Antibody design against a thioredoxin

The target is thioredoxin from an unclassified Armatimonadota bacterium.

Target sequence: MSNPIIQLTTANFKSEVLDNETPILIDFWAPWCGPCRAMKPILAEVAETVAGKARIAQLNVDDEPEIASIFGISSIPTCYLMKGNRALTSFTGVLPPGEVASRILAKVDTV

Starting antibody Fv, with VH and VL each numbered sequentially: VH: QVQLQQPGAEVVKPGASVRLSCKASGYSFKYSLMNWVKQRPGQGLEWIGNIAPAINMINHNEKFKSKATLTADTSSSTAYMQLSSLTSDDSAVYYCARRGKRDNARLYWGQGTTLTVSS VL: DVQMTQSPASLSVSVGETVTITCRASENINNRLAWYQQKQGKSPQLLVYAASNLAAGVPSRFSGSGSGTQYSLKINSLQSEDFGSYYCQHYNGATTTFGSGTKLEIK

A model of the two together, with the target as the first chain:
Amino acid sequence: MSNPIIQLTTANFKSEVLDNETPILIDFWAPWCGPCRAMKPILAEVAETVAGKARIAQLNVDDEPEIASIFGISSIPTCYLMKGNRALTSFTGVLPPGEVASRILAKVDTV
Amino acid sequence: QVQLQQPGAEVVKPGASVRLSCKASGYSFKYSLMNWVKQRPGQGLEWIGNIAPAINMINHNEKFKSKATLTADTSSSTAYMQLSSLTSDDSAVYYCARRGKRDNARLYWGQGTTLTVSS
Amino acid sequence: DVQMTQSPASLSVSVGETVTITCRASENINNRLAWYQQKQGKSPQLLVYAASNLAAGVPSRFSGSGSGTQYSLKINSLQSEDFGSYYCQHYNGATTTFGSGTKLEIK
């Protein structure tokens, strides 16, 4: 609830991602991608687990092909963990929610 | 054919700054990543960083974060890299290389600018 | 922050020999690895992408293999035009890293 999944577009990408120092995991997906549909419930669980440390977002590559091109998206689902304009990590394919959360926390947790 | 134009050579003095240019044509400049790569004589390739002009996203190899400043001018389809506080270690060939739209591994390379830092 | 360790740094071989160049990543890179050839005075050219796929126009004597953290480029029956430098490249969306390179010289 306190960490809703953000729907990214070209219009809000700068304010939500580039100008925001809170880390954000971006799921690049498309409506016709079967495996991509499995990611939405996974991301909802991850959002609760990482609340207060990272935000979760989705970007539809059919609606936002220019952003997808900038990230060189060649397969979906693909996720990027961003902090400002820096990519901290990325991965392709469907992963269990615990693994996704672990990958996020490994990059955002510091002593 | 290579659609990235770089000056062939630049000679500069130690301590100065230089701005290297890479003029692009024949593709959608503002929506493609433009990479910069350093190669010292007889040495390997070092990725410096890149810029996505449409959203001004800049990624650096941490080694070069304070040395190189990446900018782009979409109206002229030109990417720039400014190198500061030049030393002899900065003498190298500097390539610009755009990434292919659908092939993440493929780079389209300029011919390179040979930078000589000499007193 | 992936580190790429490439070996050997140089290799002196004769035409007709078979050579193998290796690249080790500091973490699993899920086959997001390419191989480039650079001839003297020229820009690098793509040979292999996604660890094992030959780029268009690359002779079949070249092959890539590997997974996880270990990758190899093999050149069977080396030709005179194959001498030069070879680089592995890890590519990951918006970022990239090159290996240190392998110089392939005529014995």
């Amino acid at each position: 609830m306190s960490n809703p999944i953000i729907q990214l577009t070209t219009a809000n990408f700068k304010s939500e991602v580039l100008d925001n120092e809170t880390p954000i995991l971006i799921d690049f997906w498309a409506p016709w991608c079967g495996p991509c549909r499995a990611m939405k419930p996974i991301l909802a669980e991850v959002a609760e687990t990482v609340a207060g440390k990272a935000r979760i977002a989705q970007l539809n590559v059919d609606d936002e092909p220019e952003i997808a091109s900038i990230f060189g998206i060649s397969s979906i689902p693909t996720c990027y963990l961003m902090k400002g304009n820096r990519a901290l990590t990325s991965f392709t394919g469907v992963l269990p929610p615990g693994e996704v959360a672990s990958r996020i926390l490994a990059k955002v947790d510091t002593v | 054919q290579v659609q990235l134009q770089q000056p062939g050579a630049e000679v500069v003095k130690p301590g100065a700054s230089v701005r290297l240019s890479c003029k692009a044509s024949g593709y959608s400049f503002k929506y493609s990543l433009m990479n910069w790569v350093k190669q010292r004589p007889g040495q390997g390739l070092e990725w410096i960083g890149n810029i996505a002009p449409a959203i001004n996203m800049i990624n650096h190899n941490e080694k070069f974060k304070s040395k190189a400043t990446l900018t782009a001018d979409t109206s002229s389809s030109t990417a720039y890299m400014q190198l500061s506080s030049l030393t002899s270690d900065d003498s190298a060939v500097y390539y610009c290389a755009r990434r292919g739209k659908r092939d993440n591994a493929r780079l389209y390379w300029g011919q390179g600018t040979t930078l000589t830092v000499s007193s | 922050d992936v580190q790429m360790t490439q070996s050997p740094a140089s290799l002196s071989v004769s035409v007709g020999e078979t050579v193998t160049i290796t690249c080790r990543a500091s973490e699993n890179i899920n086959n997001r690895l390419a191989w480039y050839q650079q001839k003297q005075g020229k820009s690098p050219q793509l040979l292999v992408y996604a660890a094992s796929n030959l780029a268009a126009g690359v002779p079949s004597r070249f092959s890539g293999s590997g997974s996880g953290t270990q990758y190899s480029l093999k050149i069977n029956s080396l030709q005179s035009e194959d001498f030069g430098s070879y680089y592995c490249q890890h590519y990951n969306g918006a970022t990239t890293t090159f290996g240190s390179g392998t110089k392939l010289e005529i014995k």

The structures and the effect of every swap are inferred by computation, not measured.

Q: Round 1 is VL N92T, in CDR-L3, where the asparagine hydrogen-bonds to target S90. Is it predicted to help or harm binding?

A: Neither, really, so the start remains the working design. Threonine makes no lasting contact, suggesting that this bond is dispensable here.

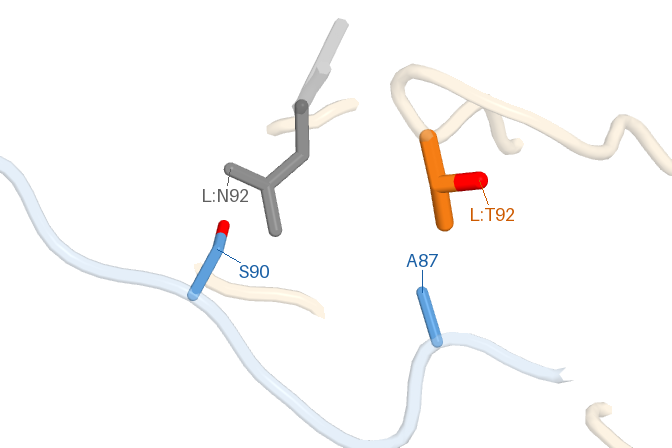
VL N92T near target A87 and S90, with the old side chain gray, the new one orange and the target's residues blue. Each close-up shows one of several predicted models, with close polar atoms joined by dashes; the discussion ignores those that don't recur across predictions.

Q: Round 2 is VH I58P, in CDR-H2, where the backbone hydrogen-bonds to target N85. Claim: the variant is a better predicted binder. Agree or disagree?

A: Disagree; it is far worse and is dropped. No reliable pose emerges. Proline lacks an amide hydrogen and restricts the backbone, either of which could spoil this pairing.

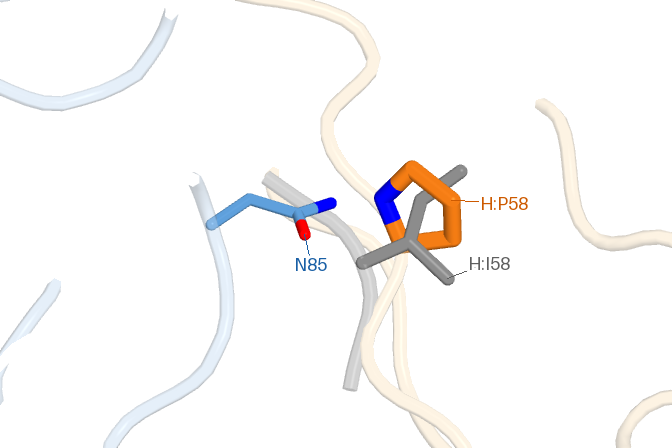
VH I58P, laid onto the earlier pose, near target N85.

Q: Round 3 is VH L33W + R99K. In CDR-H1, L33 grazes target I70; in CDR-H3, R99 hydrogen-bonds to the backbone of target S69 and I70. Is this predicted to be the better binder?

A: No, predicted worse, and both swaps are dropped. The pose is uncertain. Tryptophan may crowd the helix, or lysine may fail to replace arginine's bonds; the pair cannot tell us which.

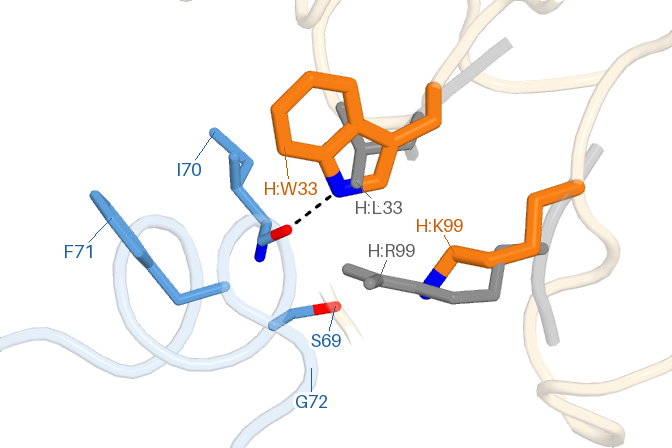
VH L33W + R99K near target S69, I70, F71 and G72.

Q: Round 4 is VH L33Y + VL G93R. VH L33 brushes target I70, and the VL G93 backbone, in CDR-L3, bonds to target Y80. Does the pair undermine the working design's predicted binding?

A: No, it keeps pace, but is not adopted. The tyrosine lies against target F71 and bonds to its backbone, while the arginine bonds to target S90 and rests on S90 and F91. The pose shifts and VH R99 loses its backbone bonds, so gains and losses may cancel.

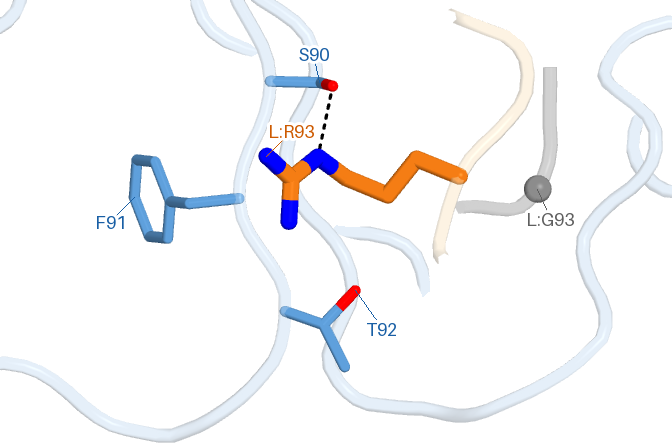
VL G93R near target S90, F91 and T92, with the old binder laid onto the new pose.

Q: Round 5 is VH M57E, in CDR-H2, where methionine rests against target F71. Should we expect it to help or harm binding?

A: It harms the prediction greatly and is dropped. No dependable pose remains, probably because a carboxylate is costly to bury against a phenylalanine ring.

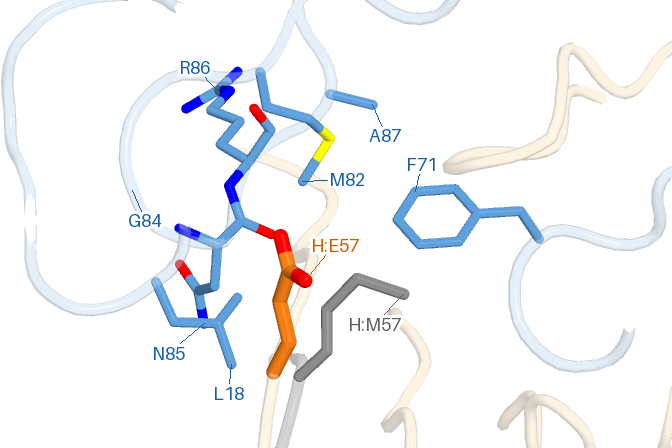
VH M57E, laid onto the earlier pose, near target L18, F71, M82 and A87.

Q: Round 6 is VH L33K, replacing the leucine that skims target I70. Claim: modelled binding improves. Agree or disagree?

A: Agree, and this becomes the working design. Lysine hydrogen-bonds to target Y80 and the F71 backbone, apparently reaching polar groups that leucine cannot satisfy. The pose shifts: VH A54 meets target I70, and VH M57 and I58 engage target A87, while VH I55 leaves target F13 and VH R99 loses its backbone bonds.

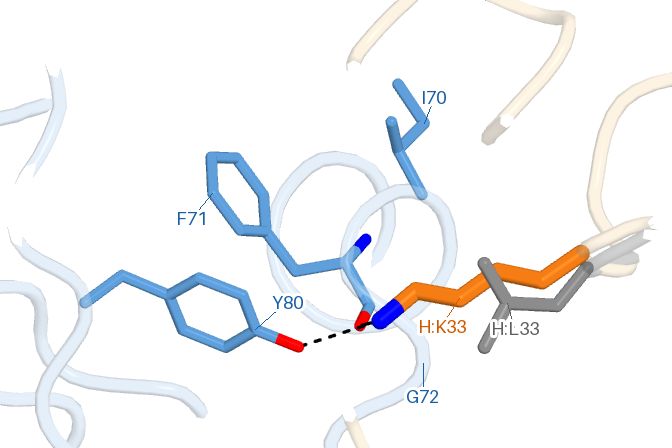
VH L33K near target I70, F71, G72 and Y80, with the old binder laid onto the new pose.

Q: Round 7 is VH D103G + VL A94V. The CDR-H3 aspartate has no stable contact, and the CDR-L3 alanine sits against target Y80. Is this variant predicted to bind better?

A: Yes, and both swaps are kept. Valine packs against target A87 and T89, and glycine grazes target S74, though VH K33 loses its bond to target F71. Fuller packing on the strands or a freer CDR-H3 could explain the gain.

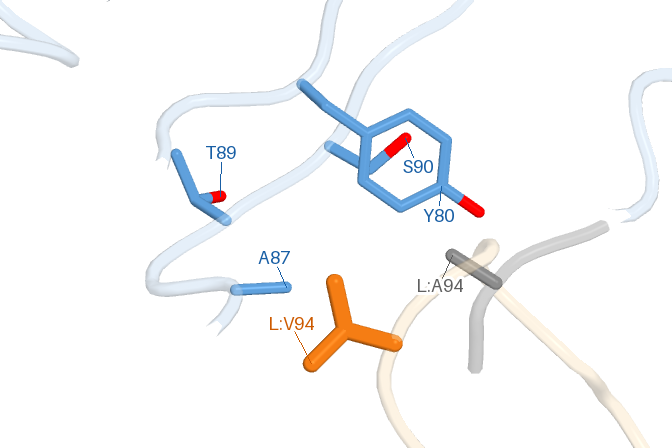
VL A94V near target Y80, A87, T89 and S90.

Q: Round 8 is VH K33Y. The lysine now lightly touches target I70, F71 and Y80. Does the swap undermine predicted binding?

A: Yes, severely, so lysine stays. No trustworthy pose forms. Tyrosine was tolerated in round 4 with different partners, so the present arrangement may lack room for a rigid ring.

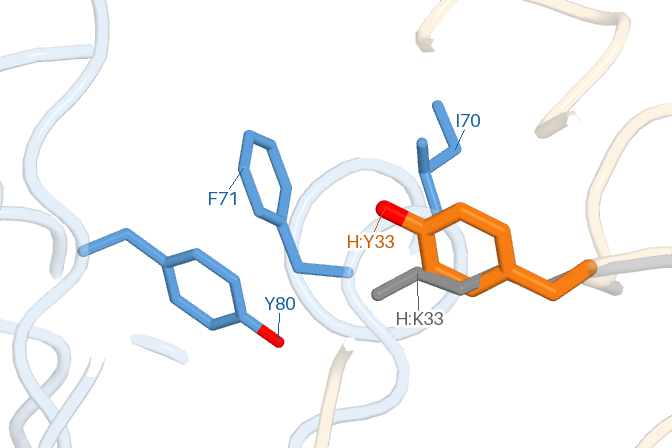
VH K33Y, laid onto the earlier pose, near target I70, F71 and Y80.

Q: Round 9 is VL Y91S, in CDR-L3, where tyrosine only just reaches target Y80. Does it help or harm computed binding?

A: It helps, and is kept. Serine makes no lasting contact, but backbone hydrogen bonds appear from VL N92 to target S90 and from VH I55 to target N85. Removing the ring may let the loops settle closer.

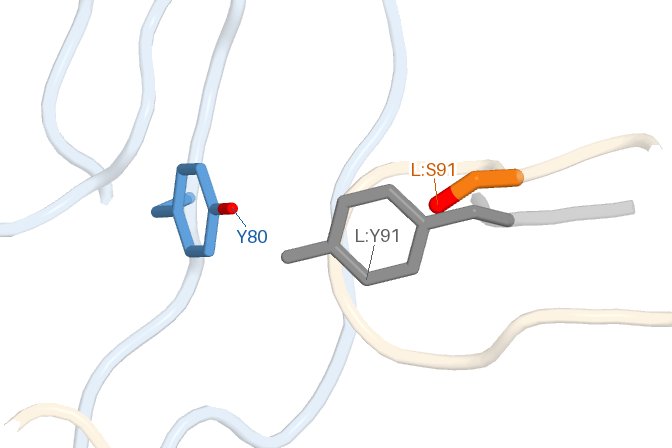
VL Y91S near target Y80.

Q: Round 10 is VL R32E + V94A. In CDR-L1, R32 hydrogen-bonds to target T92; V94 lies against target Y80, T89 and S90. Claim: this is a better predicted binder. Agree or disagree?

A: Disagree; it is much worse, and both are dropped. Glutamate merely brushes target T92, and alanine target S90. VH Y31 trades its bond to target S69 for one to E66, and VH I55 loses its bond to target N85. Either the charge reversal or the lost packing could be responsible.

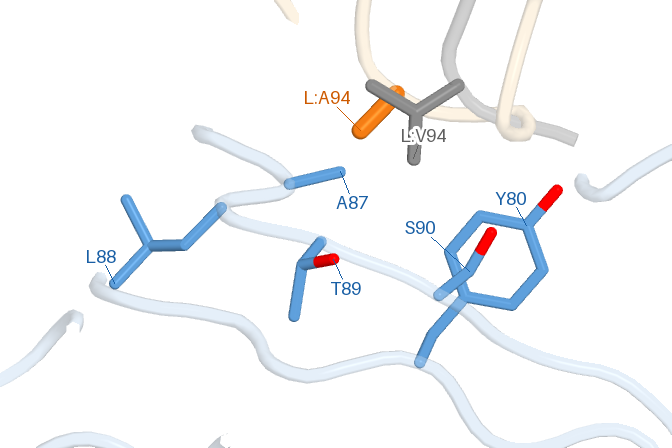
VL V94A near target Y80, A87, T89 and S90.

Q: Round 11 is VL N92L, at the position whose backbone bonds to target S90. Is it predicted to be the better binder?

A: No, predicted far worse, and it is dropped. Leucine holds no contact, and VL G93 loses its bond to target Y80, although VL V94 gains one to S90. Threonine lost contact harmlessly in round 1, so leucine's nonpolar bulk may be the problem.

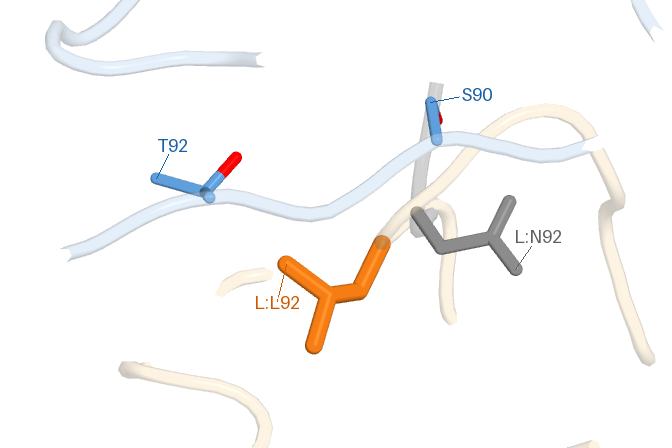
VL N92L near target S90 and T92.

Q: Round 12 is VH R102G, in CDR-H3, where arginine leans on target S74. Does it undermine modelled binding?

A: Yes, so arginine stays. Glycine hardly reaches that target loop, and the lost packing plausibly matters in this design.

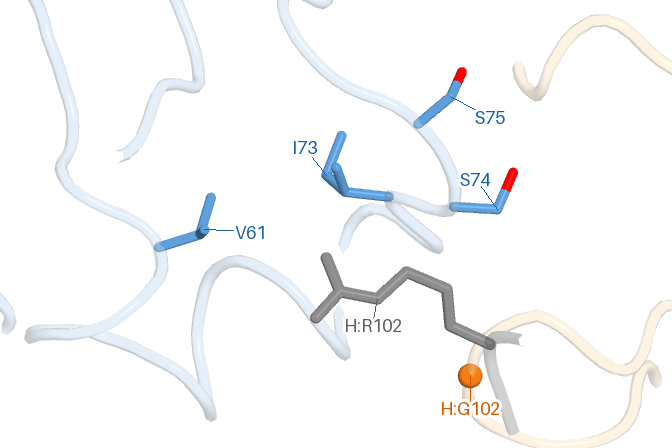
VH R102G near target I73, S74 and S75.

Q: Round 13 is VH A54S + VL V94P. The CDR-H2 alanine sits on target I70, and the valine on target Y80, T89 and S90. Is the pair expected to help or harm binding?

A: It harms the prediction badly and is dropped. Serine only skims target I70, proline packs against target A87 instead, and VH K33 loses its hold on target F71 and Y80. Both swaps appear to erode packing, so neither takes the blame alone.

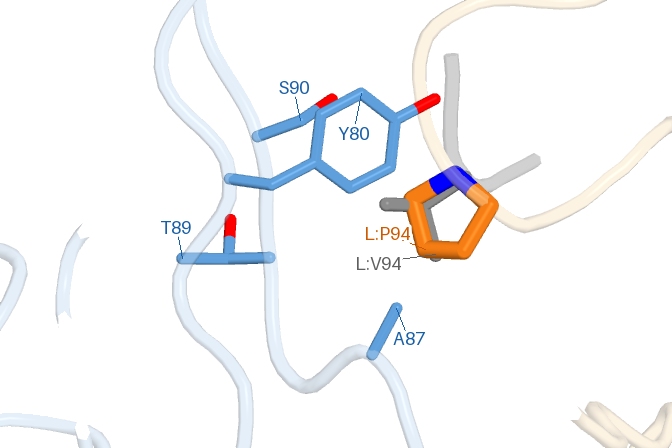
VL V94P near target Y80, A87, T89 and S90.

Q: Round 14 is VL R32E alone, replacing the arginine bonded to target T92. Claim: predicted binding improves. Agree or disagree?

A: Disagree; it is about equal, and arginine stays. Glutamate bonds to target S75 and T92, whose hydroxyls can partner either charge. This points to VL V94A as the main liability in round 10.

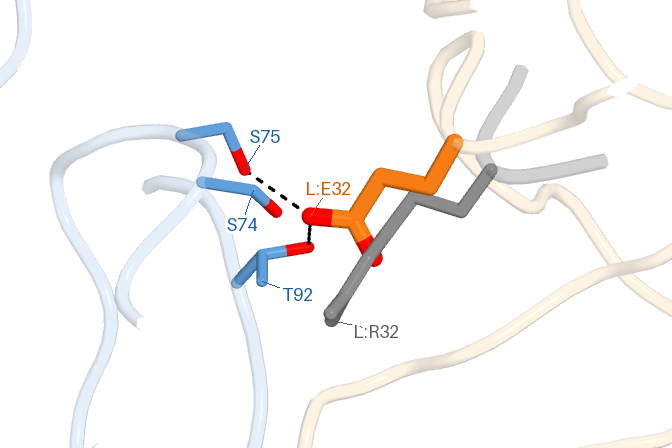
VL R32E near target S74, S75 and T92.

Q: Round 15 is VL N92D, again where the backbone bonds to target S90. Is this predicted to bind better?

A: No, predicted comparable, so asparagine stays. Aspartate preserves the backbone bond, probably because it is similar in shape and also polar.

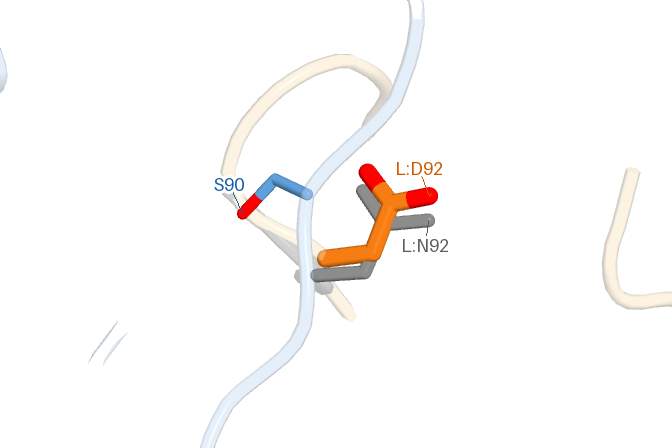
VL N92D near target S90.

Q: Round 16 is VH R106F + VL R32L. The first arginine, in CDR-H3, has no stable target contact; the second bonds to target T92. Does the pair undermine predicted binding?

A: No, it builds on it, and both are kept. Phenylalanine makes no lasting contact and leucine just brushes target T92. VH R99 now packs against target G72, while VL G93 loses its bond to target Y80. These contacts do not readily explain the gain.

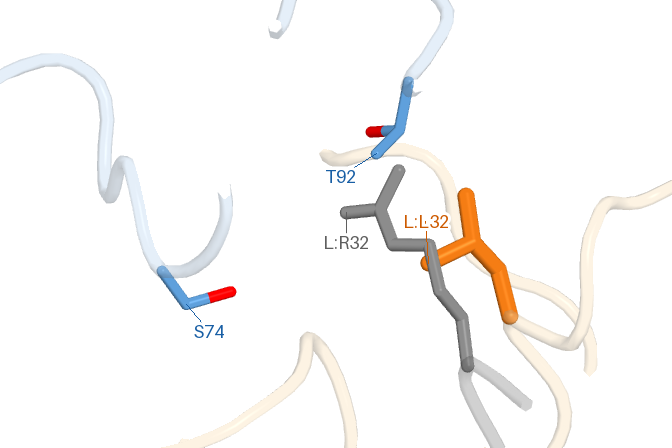
VL R32L near target S74 and T92.

Q: Round 17 is VH R99K + R102G. R99 rests on target G72, and R102 now only grazes target S74. Is the pair predicted to help or harm binding?

A: It helps, and both are kept. The new residues make much the same contacts, leaving the reason unclear. Each swap featured in an earlier setback, so their effects probably depend on the surrounding sequence.

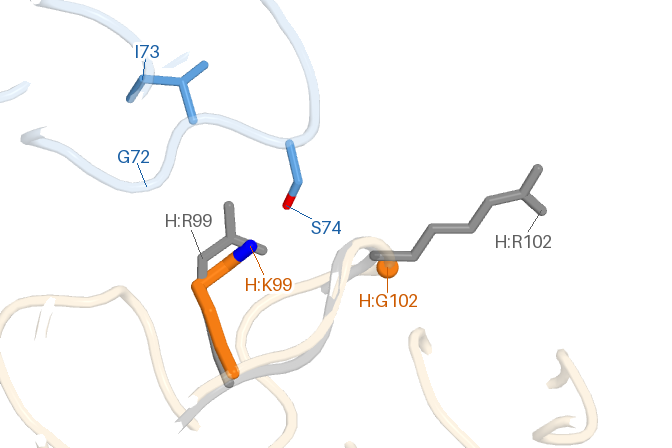
VH R99K + R102G near target G72, I73 and S74.

The best design overall carries VH L33K + R99K + R102G + D103G + R106F and VL R32L + Y91S + A94V. It is predicted to bind far better than the start, with a confidently modelled interface.

Final sequence: VH: QVQLQQPGAEVVKPGASVRLSCKASGYSFKYSKMNWVKQRPGQGLEWIGNIAPAINMINHNEKFKSKATLTADTSSSTAYMQLSSLTSDDSAVYYCARKGKGGNAFLYWGQGTTLTVSS VL: DVQMTQSPASLSVSVGETVTITCRASENINNLLAWYQQKQGKSPQLLVYAASNLAAGVPSRFSGSGSGTQYSLKINSLQSEDFGSYYCQHSNGVTTTFGSGTKLEIK

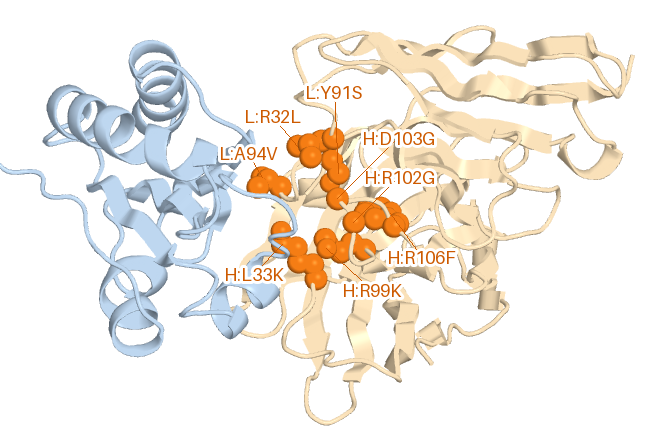
The final complex, with the target pale blue, the binder pale orange and side chains that differ from the start as orange spheres.

The predictions favor nonpolar cover for the target's helical L18, I70 and F71, supplied by VH Y31, A54, I55 and M57. Beside it, they favor a slender hydrogen-bond donor, VH K33, reaching target Y80 and the F71 backbone. On the target's strands they favor valine at VL 94, against Y80, A87 and T89, with a small residue at VL 91 and a compact polar one at VL 92, beside S90.

Backbone hydrogen bonds complete the modelled interface, from VH I55 and N56 to target N85 and from VH G103 to target S74, while VH K99 rests on target G72. VL 32, near target T92, appears tolerant of varied side chains.

The predictions argue against an acid at VH 57, proline at VH 58, leucine at VL 92, shrinking VL 94, and a ring at VH 33 once the lysine pose is established. They favor judging CDR-H3 swaps in the design that will carry them.